Side-Chain Substitutions in a Minibinder Against a Lysozyme Inhibitor

The surface covered by the binder is a patch of helices and loops where hydrophobic side chains lie among lysines and small polar residues. It belongs to the inhibitor of vertebrate lysozyme from Gluconobacter, and the binder is a miniprotein of 80 residues. All the structures and changes in binding described here come from computation, and none from measurement.

Target sequence: MKLKLFAAMLPLIALSTSLASAEVPTTQELLSRSGFKEAYKSMITLPAWVVSGQGTSTPVEYFSQDGKRYALGHMCKPHDCAAQQLEIVMADDHSGAWGLLSIKASSALKQTLLGSPEPAVEKVLRDAYSKNNSAN

Starting binder sequence: MERERERERERRREDGGLDDPFIKKLLKQFKKEILDYPPDEAEEQFKEFRQFLKDNGYSPDVFDELDKVKSSYEEYLKKQ

Backbone model:
Amino acid sequence: MKLKLFAAMLPLIALSTSLASAEVPTTQELLSRSGFKEAYKSMITLPAWVVSGQGTSTPVEYFSQDGKRYALGHMCKPHDCAAQQLEIVMADDHSGAWGLLSIKASSALKQTLLGSPEPAVEKVLRDAYSKNNSAN
Amino acid sequence: MERERERERERRREDGGLDDPFIKKLLKQFKKEILDYPPDEAEEQFKEFRQFLKDNGYSPDVFDELDKVKSSYEEYLKKQ
Repeated sequence: MKLKLFAAMLPLIALSTSLASAEVPTTQELLSRSGFKEAYKSMITLPAWVVSGQGTSTPVEYFSQDGKRYALGHMCKPHDCAAQQLEIVMADDHSGAWGLLSIKASSALKQTLLGSPEPAVEKVLRDAYSKNNSAN
Repeated sequence: MERERERERERRREDGGLDDPFIKKLLKQFKKEILDYPPDEAEEQFKEFRQFLKDNGYSPDVFDELDKVKSSYEEYLKKQ
């Protein structure tokens, strides 16, 4: 006499799906978090959309350099995204934030480094701009 | 939508006057850097910066200081 077990079907699938949504914030979301916000504030100036952190934002990418973890992010001015862009690197330990602000007017590009990045971080920022704006 | 407004209100309500080191630094830098902007671009910056102050609940003395910065910019333009 045997009772059949129905264990096979359902159980497992629902368990594994909800963790993914938390690990990769958008750039705007990350800079609003404690620690990251303070680092961001220390590096910024004009224009005002950069001050507010209210840019069109993509998910960050994490990378490691010299044994430390960093987030690389991108934001741009809403409705003017090709003309005003910010690449930003934020240390995961909140020790700093660094940026490359790129503003096109007519056909001229003006780029400004924010936060005094060291050469290795500057290279990351410039390579990110090039990747996001590979030309033409 | 309501989330965005609620989160903005909640984040940073413990400071909001000219005593805030962040806003002191930012206004000082703004006053210096705005001189490099032509009038139409400067007007956009003043407008957007004022909106930033509103969205973050800064006190009237900060808005008054921004108005002084705008007056200083306008005086600079007259000398050009």

Each round makes substitutions in the parent, the best design so far, and compares the variant with it. The starting design has no reliably modelled position on the target.

The first round changes binder glycine 17 to isoleucine and leucine 26 to phenylalanine. The variant comes out ahead in the prediction and becomes the parent. It has a defined pose, in which Phe26, on the binder's second helix, rests against target Thr45, Leu46 and Val51. Ile17, in a loop, makes no lasting contact. A broad aromatic ring suits this largely nonpolar patch and may help seat the binder, although the two substitutions are not tested apart.

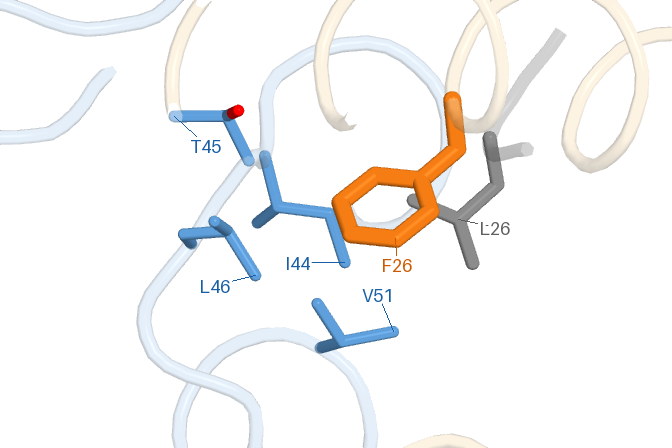
Leucine 26 to phenylalanine beside target Ile44, Thr45, Leu46 and Val51, with the old side chain gray, the new one orange and target residues blue. Each close-up shows one of several predicted models, with close polar atoms joined by dashes; a bond that most other predictions lack is treated as absent in the text.

Round two changes glutamine 45 to lysine and glutamate 48 to serine, both in the binder's third helix. Predicted binding is far worse, and the parent stays. Gln45 lies against target Pro47 and hydrogen bonds to the backbone of Ala48, while Glu48 only grazes target Ala48 and Trp49. The variant cannot be placed with confidence. Losing the glutamine amide, which fits a backbone partner well, is a plausible cause.

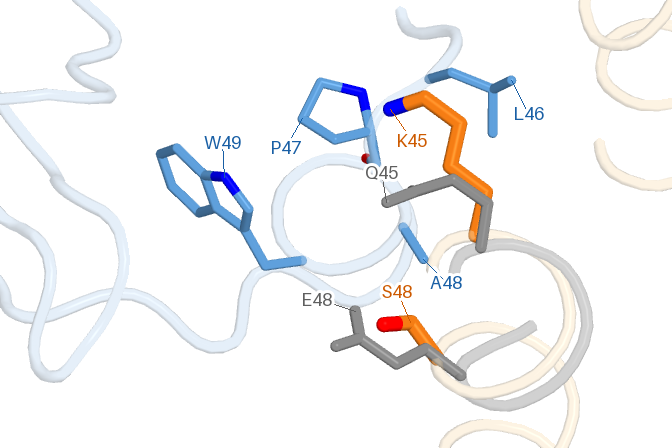
Glutamine 45 to lysine and glutamate 48 to serine, overlaid on the parent's pose near target Pro47, Ala48 and Trp49.

In round three, binder phenylalanine 22 goes to methionine and isoleucine 34 to valine. This pair falls far behind in the prediction and is dropped. In the parent's second helix, Phe22 touches target Lys41, Ile44 and Val51, and Ile34 touches Leu46. Both replacements are hydrophobic but smaller, and no dependable pose remains. Either could be responsible.

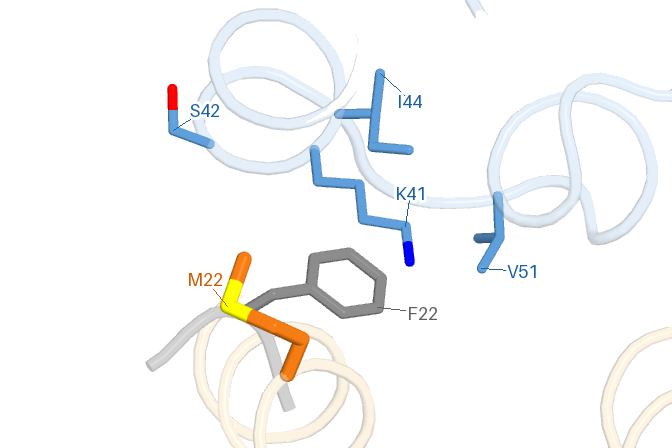
Phenylalanine 22 to methionine, with target Lys41, Ile44 and Val51.

Round four takes binder glutamate 48 to tryptophan and phenylalanine 52 to serine. The result is predicted to bind much worse and is set aside. Phe52, in the third helix, covers target Val51 and Ser52, a surface that little serine could scarcely span. A bulky ring at the marginal position 48 does not make up for it and may itself interfere, as the variant has no settled pose.

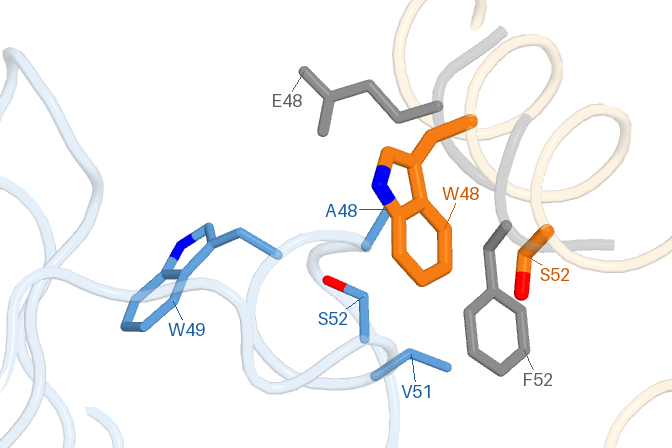
Glutamate 48 to tryptophan and phenylalanine 52 to serine, overlaid on the parent's pose by target Ala48, Trp49, Val51 and Ser52.

Round five changes both phenylalanine 30 and isoleucine 34 of the binder to methionine. The variant comes out behind in the prediction, so the parent stands. Both original residues press on target Leu46 from the second helix, and without them the pose is uncertain. Flexible methionines may form a less definite pocket around the leucine.

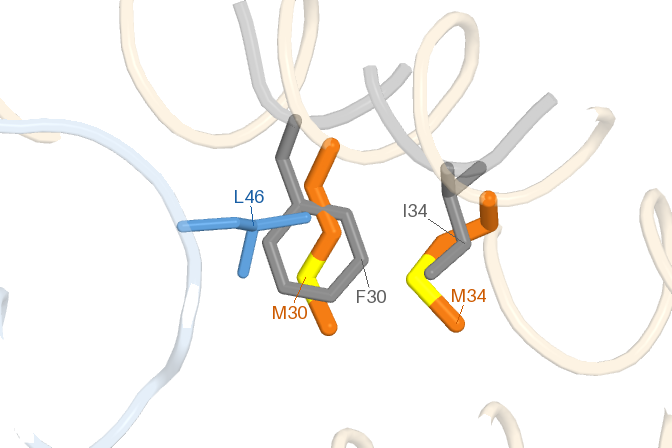
Phenylalanine 30 and isoleucine 34 to methionine, beside target Leu46.

In round six, binder glutamate 33 becomes lysine and glutamate 44 becomes glutamine. The prediction is for worse binding, and neither is kept. Glu33 lies against target Leu46, and Glu44, in the third helix, forms a salt bridge with target Lys77. The variant has no reliable placement. Neutral glutamine cannot form that salt bridge, and the added positive charge may sit poorly on a surface bearing lysines.

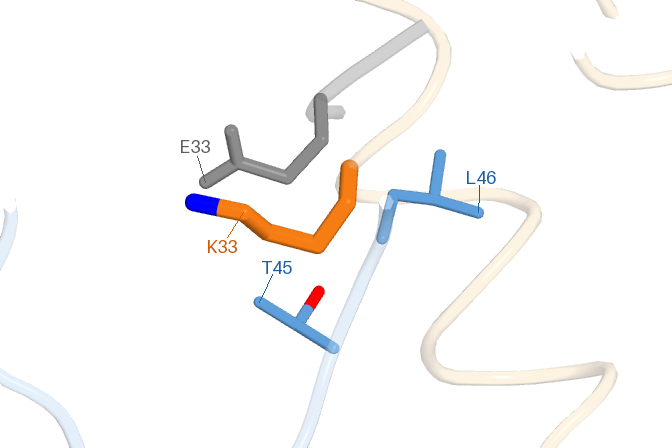
Glutamate 33 to lysine, near target Thr45 and Leu46.

Round seven makes three substitutions in the binder's second helix: aspartate 20 to alanine, isoleucine 23 to phenylalanine and aspartate 36 to glutamate. Together they are predicted to bind better, and all pass into the new parent. Asp20 and Asp36 only brush target Lys41 and Lys110, respectively, and neither Ile23 nor any of the new residues holds a steady contact.

The differences appear elsewhere. Binder Ile17 now meets target Leu31 and Tyr40, and Leu18 meets target Ser52, while Phe26 leaves Thr45 and Leu46. The benefit seems indirect, perhaps a shift in the helix that brings the preceding loop onto the target.

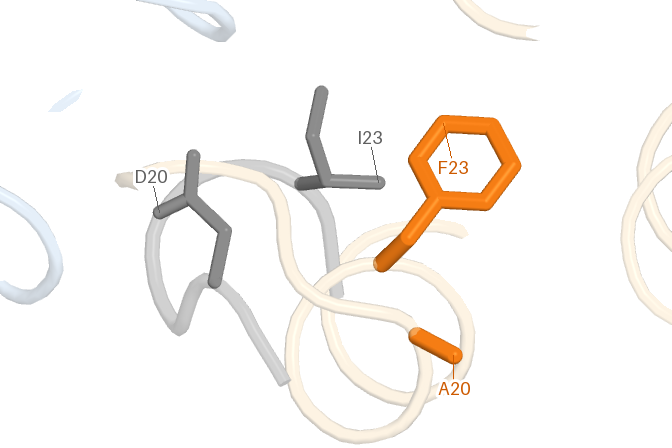
Aspartate 20 to alanine and isoleucine 23 to phenylalanine, with the old binder overlaid on the new pose and no target residue close enough to draw.

Round eight changes binder phenylalanine 30 and glutamate 33 to leucine. The prediction puts this variant ahead, and it takes over as parent. Both leucines contact target Leu46, as their predecessors did. Glu33 had by now also formed hydrogen bonds to target Thr45 and the Leu46 backbone. These disappear, as does one from binder Gln29 to the backbone of target Ile44. Surrounding Leu46 with nonpolar side chains is apparently worth more than those bonds, perhaps because it avoids partly burying a charge.

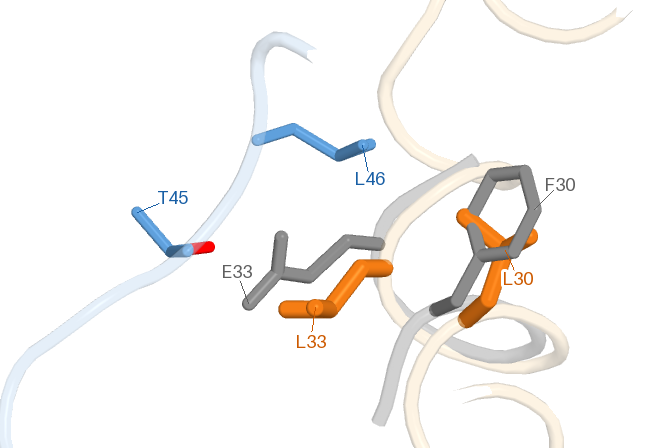
Phenylalanine 30 and glutamate 33 to leucine, next to target Thr45 and Leu46.

Round nine makes a single substitution, binder phenylalanine 22 to glutamate. Predicted binding improves, and Glu22 is carried forward. The ring lay on target Lys41 and Ile44, whereas the glutamate lies along Lys41 and forms a salt bridge with it. Binder Leu18 moves from target Ser52 onto Lys41 and Ile44. Binder Asp19 gives up its own salt bridge to Lys41, and Asp15 loses a backbone hydrogen bond to target Lys37.

Here the gain belongs to one substitution, probably because glutamate matches the lysine's charge while Leu18 takes over the nonpolar contact. The ring is dispensable in this parent, which casts some suspicion on the valine at position 34 in round three.

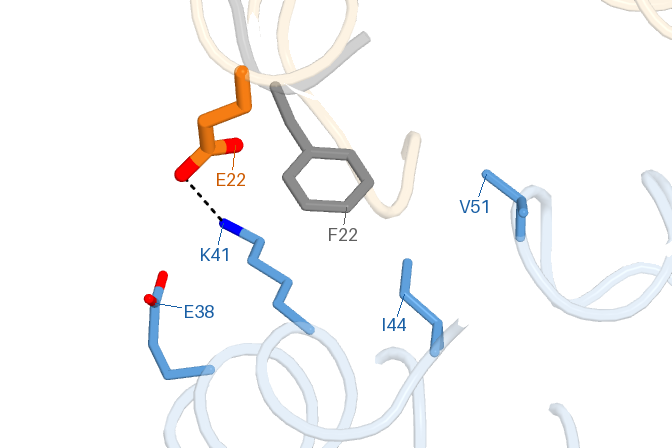
Phenylalanine 22 to glutamate, among target Glu38, Lys41, Ile44 and Val51.

Round ten changes glutamine 45 to methionine and asparagine 56 to tyrosine in the binder. The variant lands far behind in the prediction and is discarded. Asn56, in the third helix, has no stable contact to lose, but Gln45 still bonds to the backbone of target Ala48. Methionine has a similar length without the amide, which may explain why no clear pose emerges.

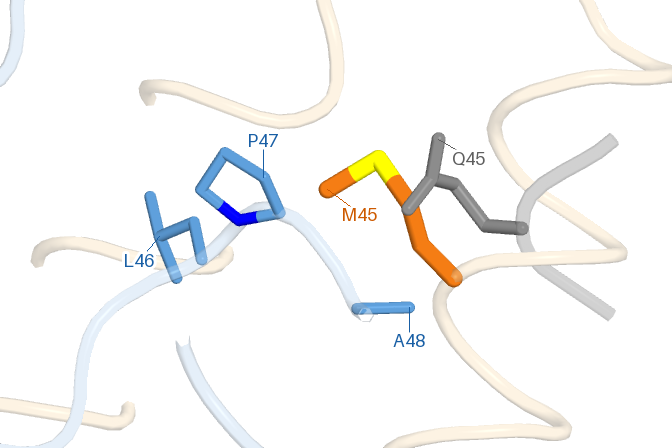
Glutamine 45 to methionine, beside target Leu46, Pro47 and Ala48.

In round eleven, binder glutamate 48 goes to aspartate and phenylalanine 52 to methionine. Binding is predicted to be much worse, leaving the parent in place. Glu48 now forms a salt bridge with target Lys77, and Asp48 preserves it, but the one from binder Glu44 is lost. Met52 touches target Ser52 but not Gln54, which the ring also covered. Binder Ile17 gains contact with target Ser52, and Asn56 a hydrogen bond to Gln54, evidently without compensating. Conservative substitutions can still be costly where reach and shape count.

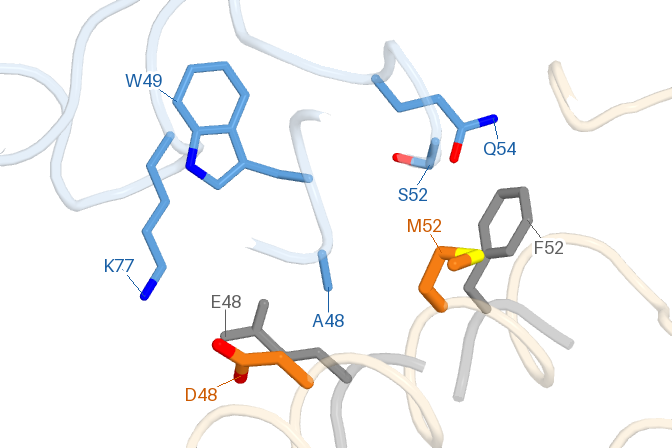
Glutamate 48 to aspartate and phenylalanine 52 to methionine, with target Ser52, Gln54 and Lys77.

Round twelve takes binder glutamine 45 to isoleucine and glutamate 48 to methionine. This variant trails by a wide margin in the prediction and is not kept. The nonpolar replacements can supply neither the hydrogen bond to target Ala48 nor the salt bridge to Lys77, a likely reason that the binder has no convincing position.

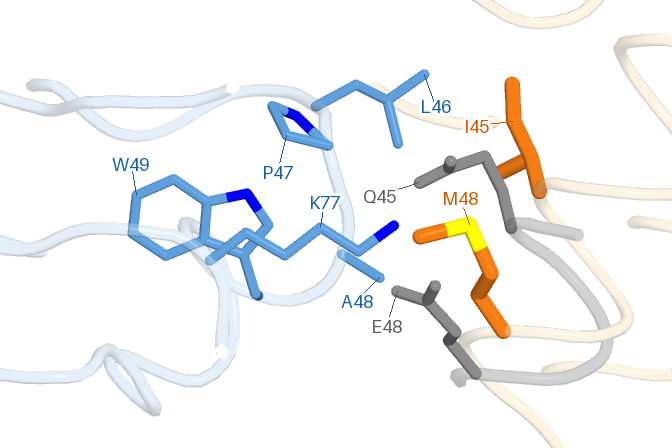
Glutamine 45 to isoleucine and glutamate 48 to methionine, overlaid on the parent's pose near target Pro47, Ala48 and Lys77.

Round thirteen combines binder glutamate 41 to valine with glutamine 45 to methionine. The pair is predicted to bind far worse, and the parent remains. Position 41, in the third helix, makes no steady contact either way. Met45 still rests on target Pro47 but lacks the bond to the Ala48 backbone. Binder Tyr37 also leaves target Leu46, while Phe26 and Leu33 pick up Thr45. With the proline contact intact, suspicion falls on the missing hydrogen bond, though valine's part is not isolated.

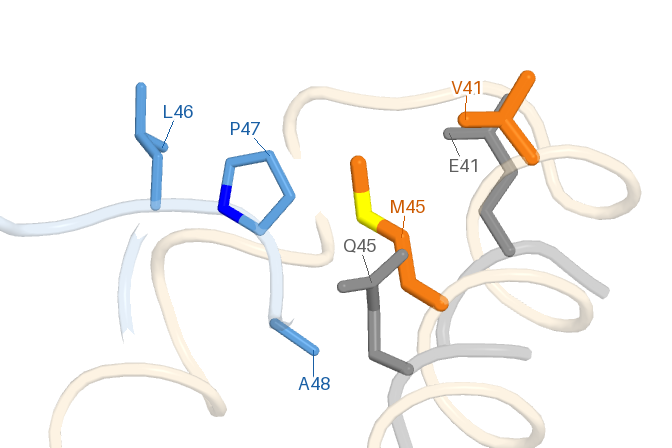
Glutamate 41 to valine and glutamine 45 to methionine, with target Leu46, Pro47 and Ala48.

In round fourteen, binder phenylalanine 26 becomes isoleucine and phenylalanine 52 becomes threonine. The prediction places the variant well behind, and it is dropped. Ile26 retains the contact with target Val51, but Thr52 hardly reaches target Ser52 and Gln54. Binder Leu33 also loses target Leu46, while Ile17 gains Gly53. The smaller side chains probably leave the interface less well filled.

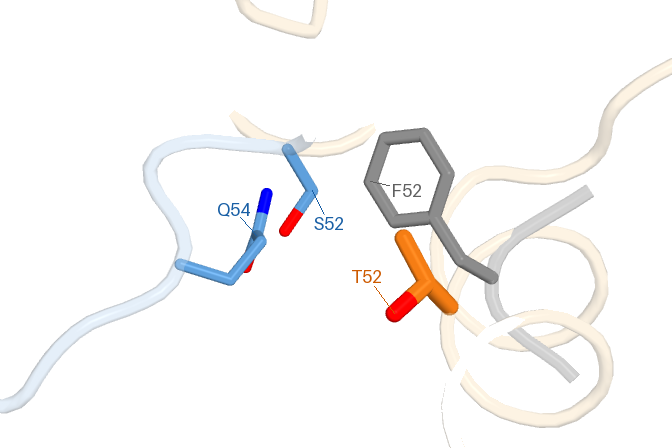
Phenylalanine 52 to threonine, facing target Ser52 and Gln54.

Round fifteen changes binder leucine 30 to isoleucine and phenylalanine 52 to tryptophan. Much worse binding is predicted, and the parent is retained. The binder adopts a different pose, in which neither new residue stays in touch with the target, so their contacts with target Leu46, Ser52 and Gln54 are gone. Isoleucine's branching near the backbone or tryptophan's bulk may be incompatible with the earlier fit.

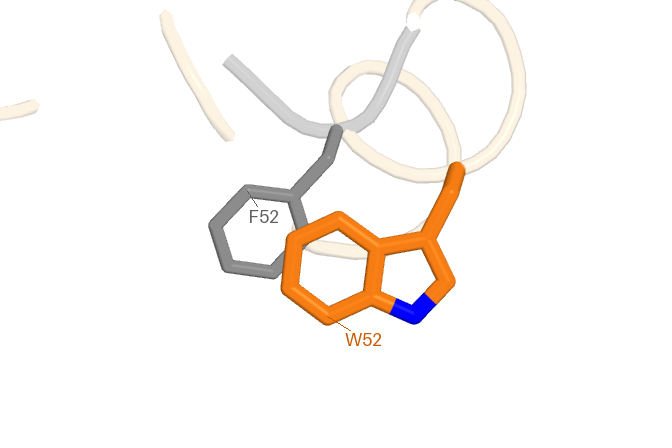
Phenylalanine 52 to tryptophan, with the old binder overlaid on the new pose and no target residue near enough to draw.

Round sixteen takes binder leucine 33 to aspartate and glutamate 48 to proline. The variant comes out far behind in the prediction and is rejected. It has no dependable pose. Aspartate would put a short, charged side chain against target Leu46, while proline removes a salt bridge to target Lys77 and is likely to distort the third helix.

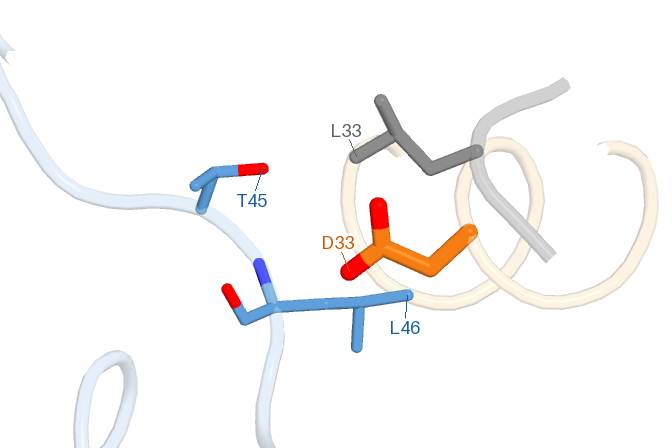
Leucine 33 to aspartate, overlaid on the parent's pose beside target Thr45 and Leu46.

In round seventeen, binder leucine 30 goes to glycine and phenylalanine 52 to asparagine. Predicted binding is far worse, and the parent stays. Glycine offers target Leu46 no side chain and tends to loosen helices, and asparagine lacks the broad face that covered target Ser52 and Gln54. The variant cannot be positioned reliably.

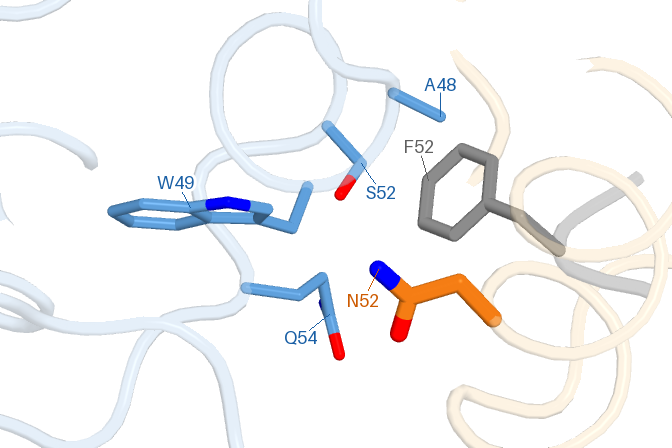
Phenylalanine 52 to asparagine, overlaid on the parent's pose near target Ser52 and Gln54.

The best design overall is the one from round nine, which carries Ile17, Ala20, Glu22, Phe23, Phe26, Leu30, Leu33 and Glu36. It is predicted to bind far better than the starting design, and its interface is modelled with confidence.

Final binder sequence: MERERERERERRREDGILDAPEFKKFLKQLKKLILEYPPDEAEEQFKEFRQFLKDNGYSPDVFDELDKVKSSYEEYLKKQ

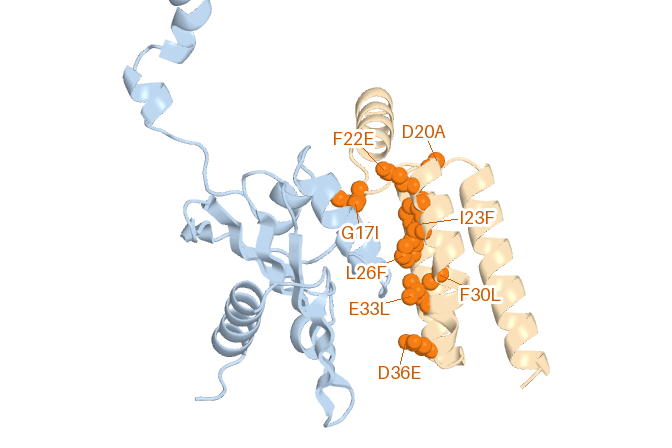
The final complex, with the target pale blue, the binder pale orange and the side chains that differ from the start as orange spheres.

On this target, the predictions favor a hydrophobic center flanked by acids that meet lysines. Target Leu46 is enclosed by binder Leu30, Leu33, Tyr37 and Phe49, and target Val51 by binder Phe26 and Phe49. In the binder's loop, nonpolar Ile17 covers target Leu31, Lys37 and Tyr40, and Leu18 covers Lys41 and Ile44. Glutamate suits binder position 22, opposite target Lys41, and positions 44 and 48, opposite Lys77.

The predictions also favor keeping glutamine at binder position 45, where it bonds to the target Ala48 backbone, and phenylalanine at position 52, over target Ser52 and Gln54. Every variant that replaces either falls far behind, though each carries a second substitution. With the same caution, they argue against replacing binder Ile34, shortening or neutralizing the acids facing Lys77, crowding target Leu46 with charge, and putting proline or glycine into the contacting helices.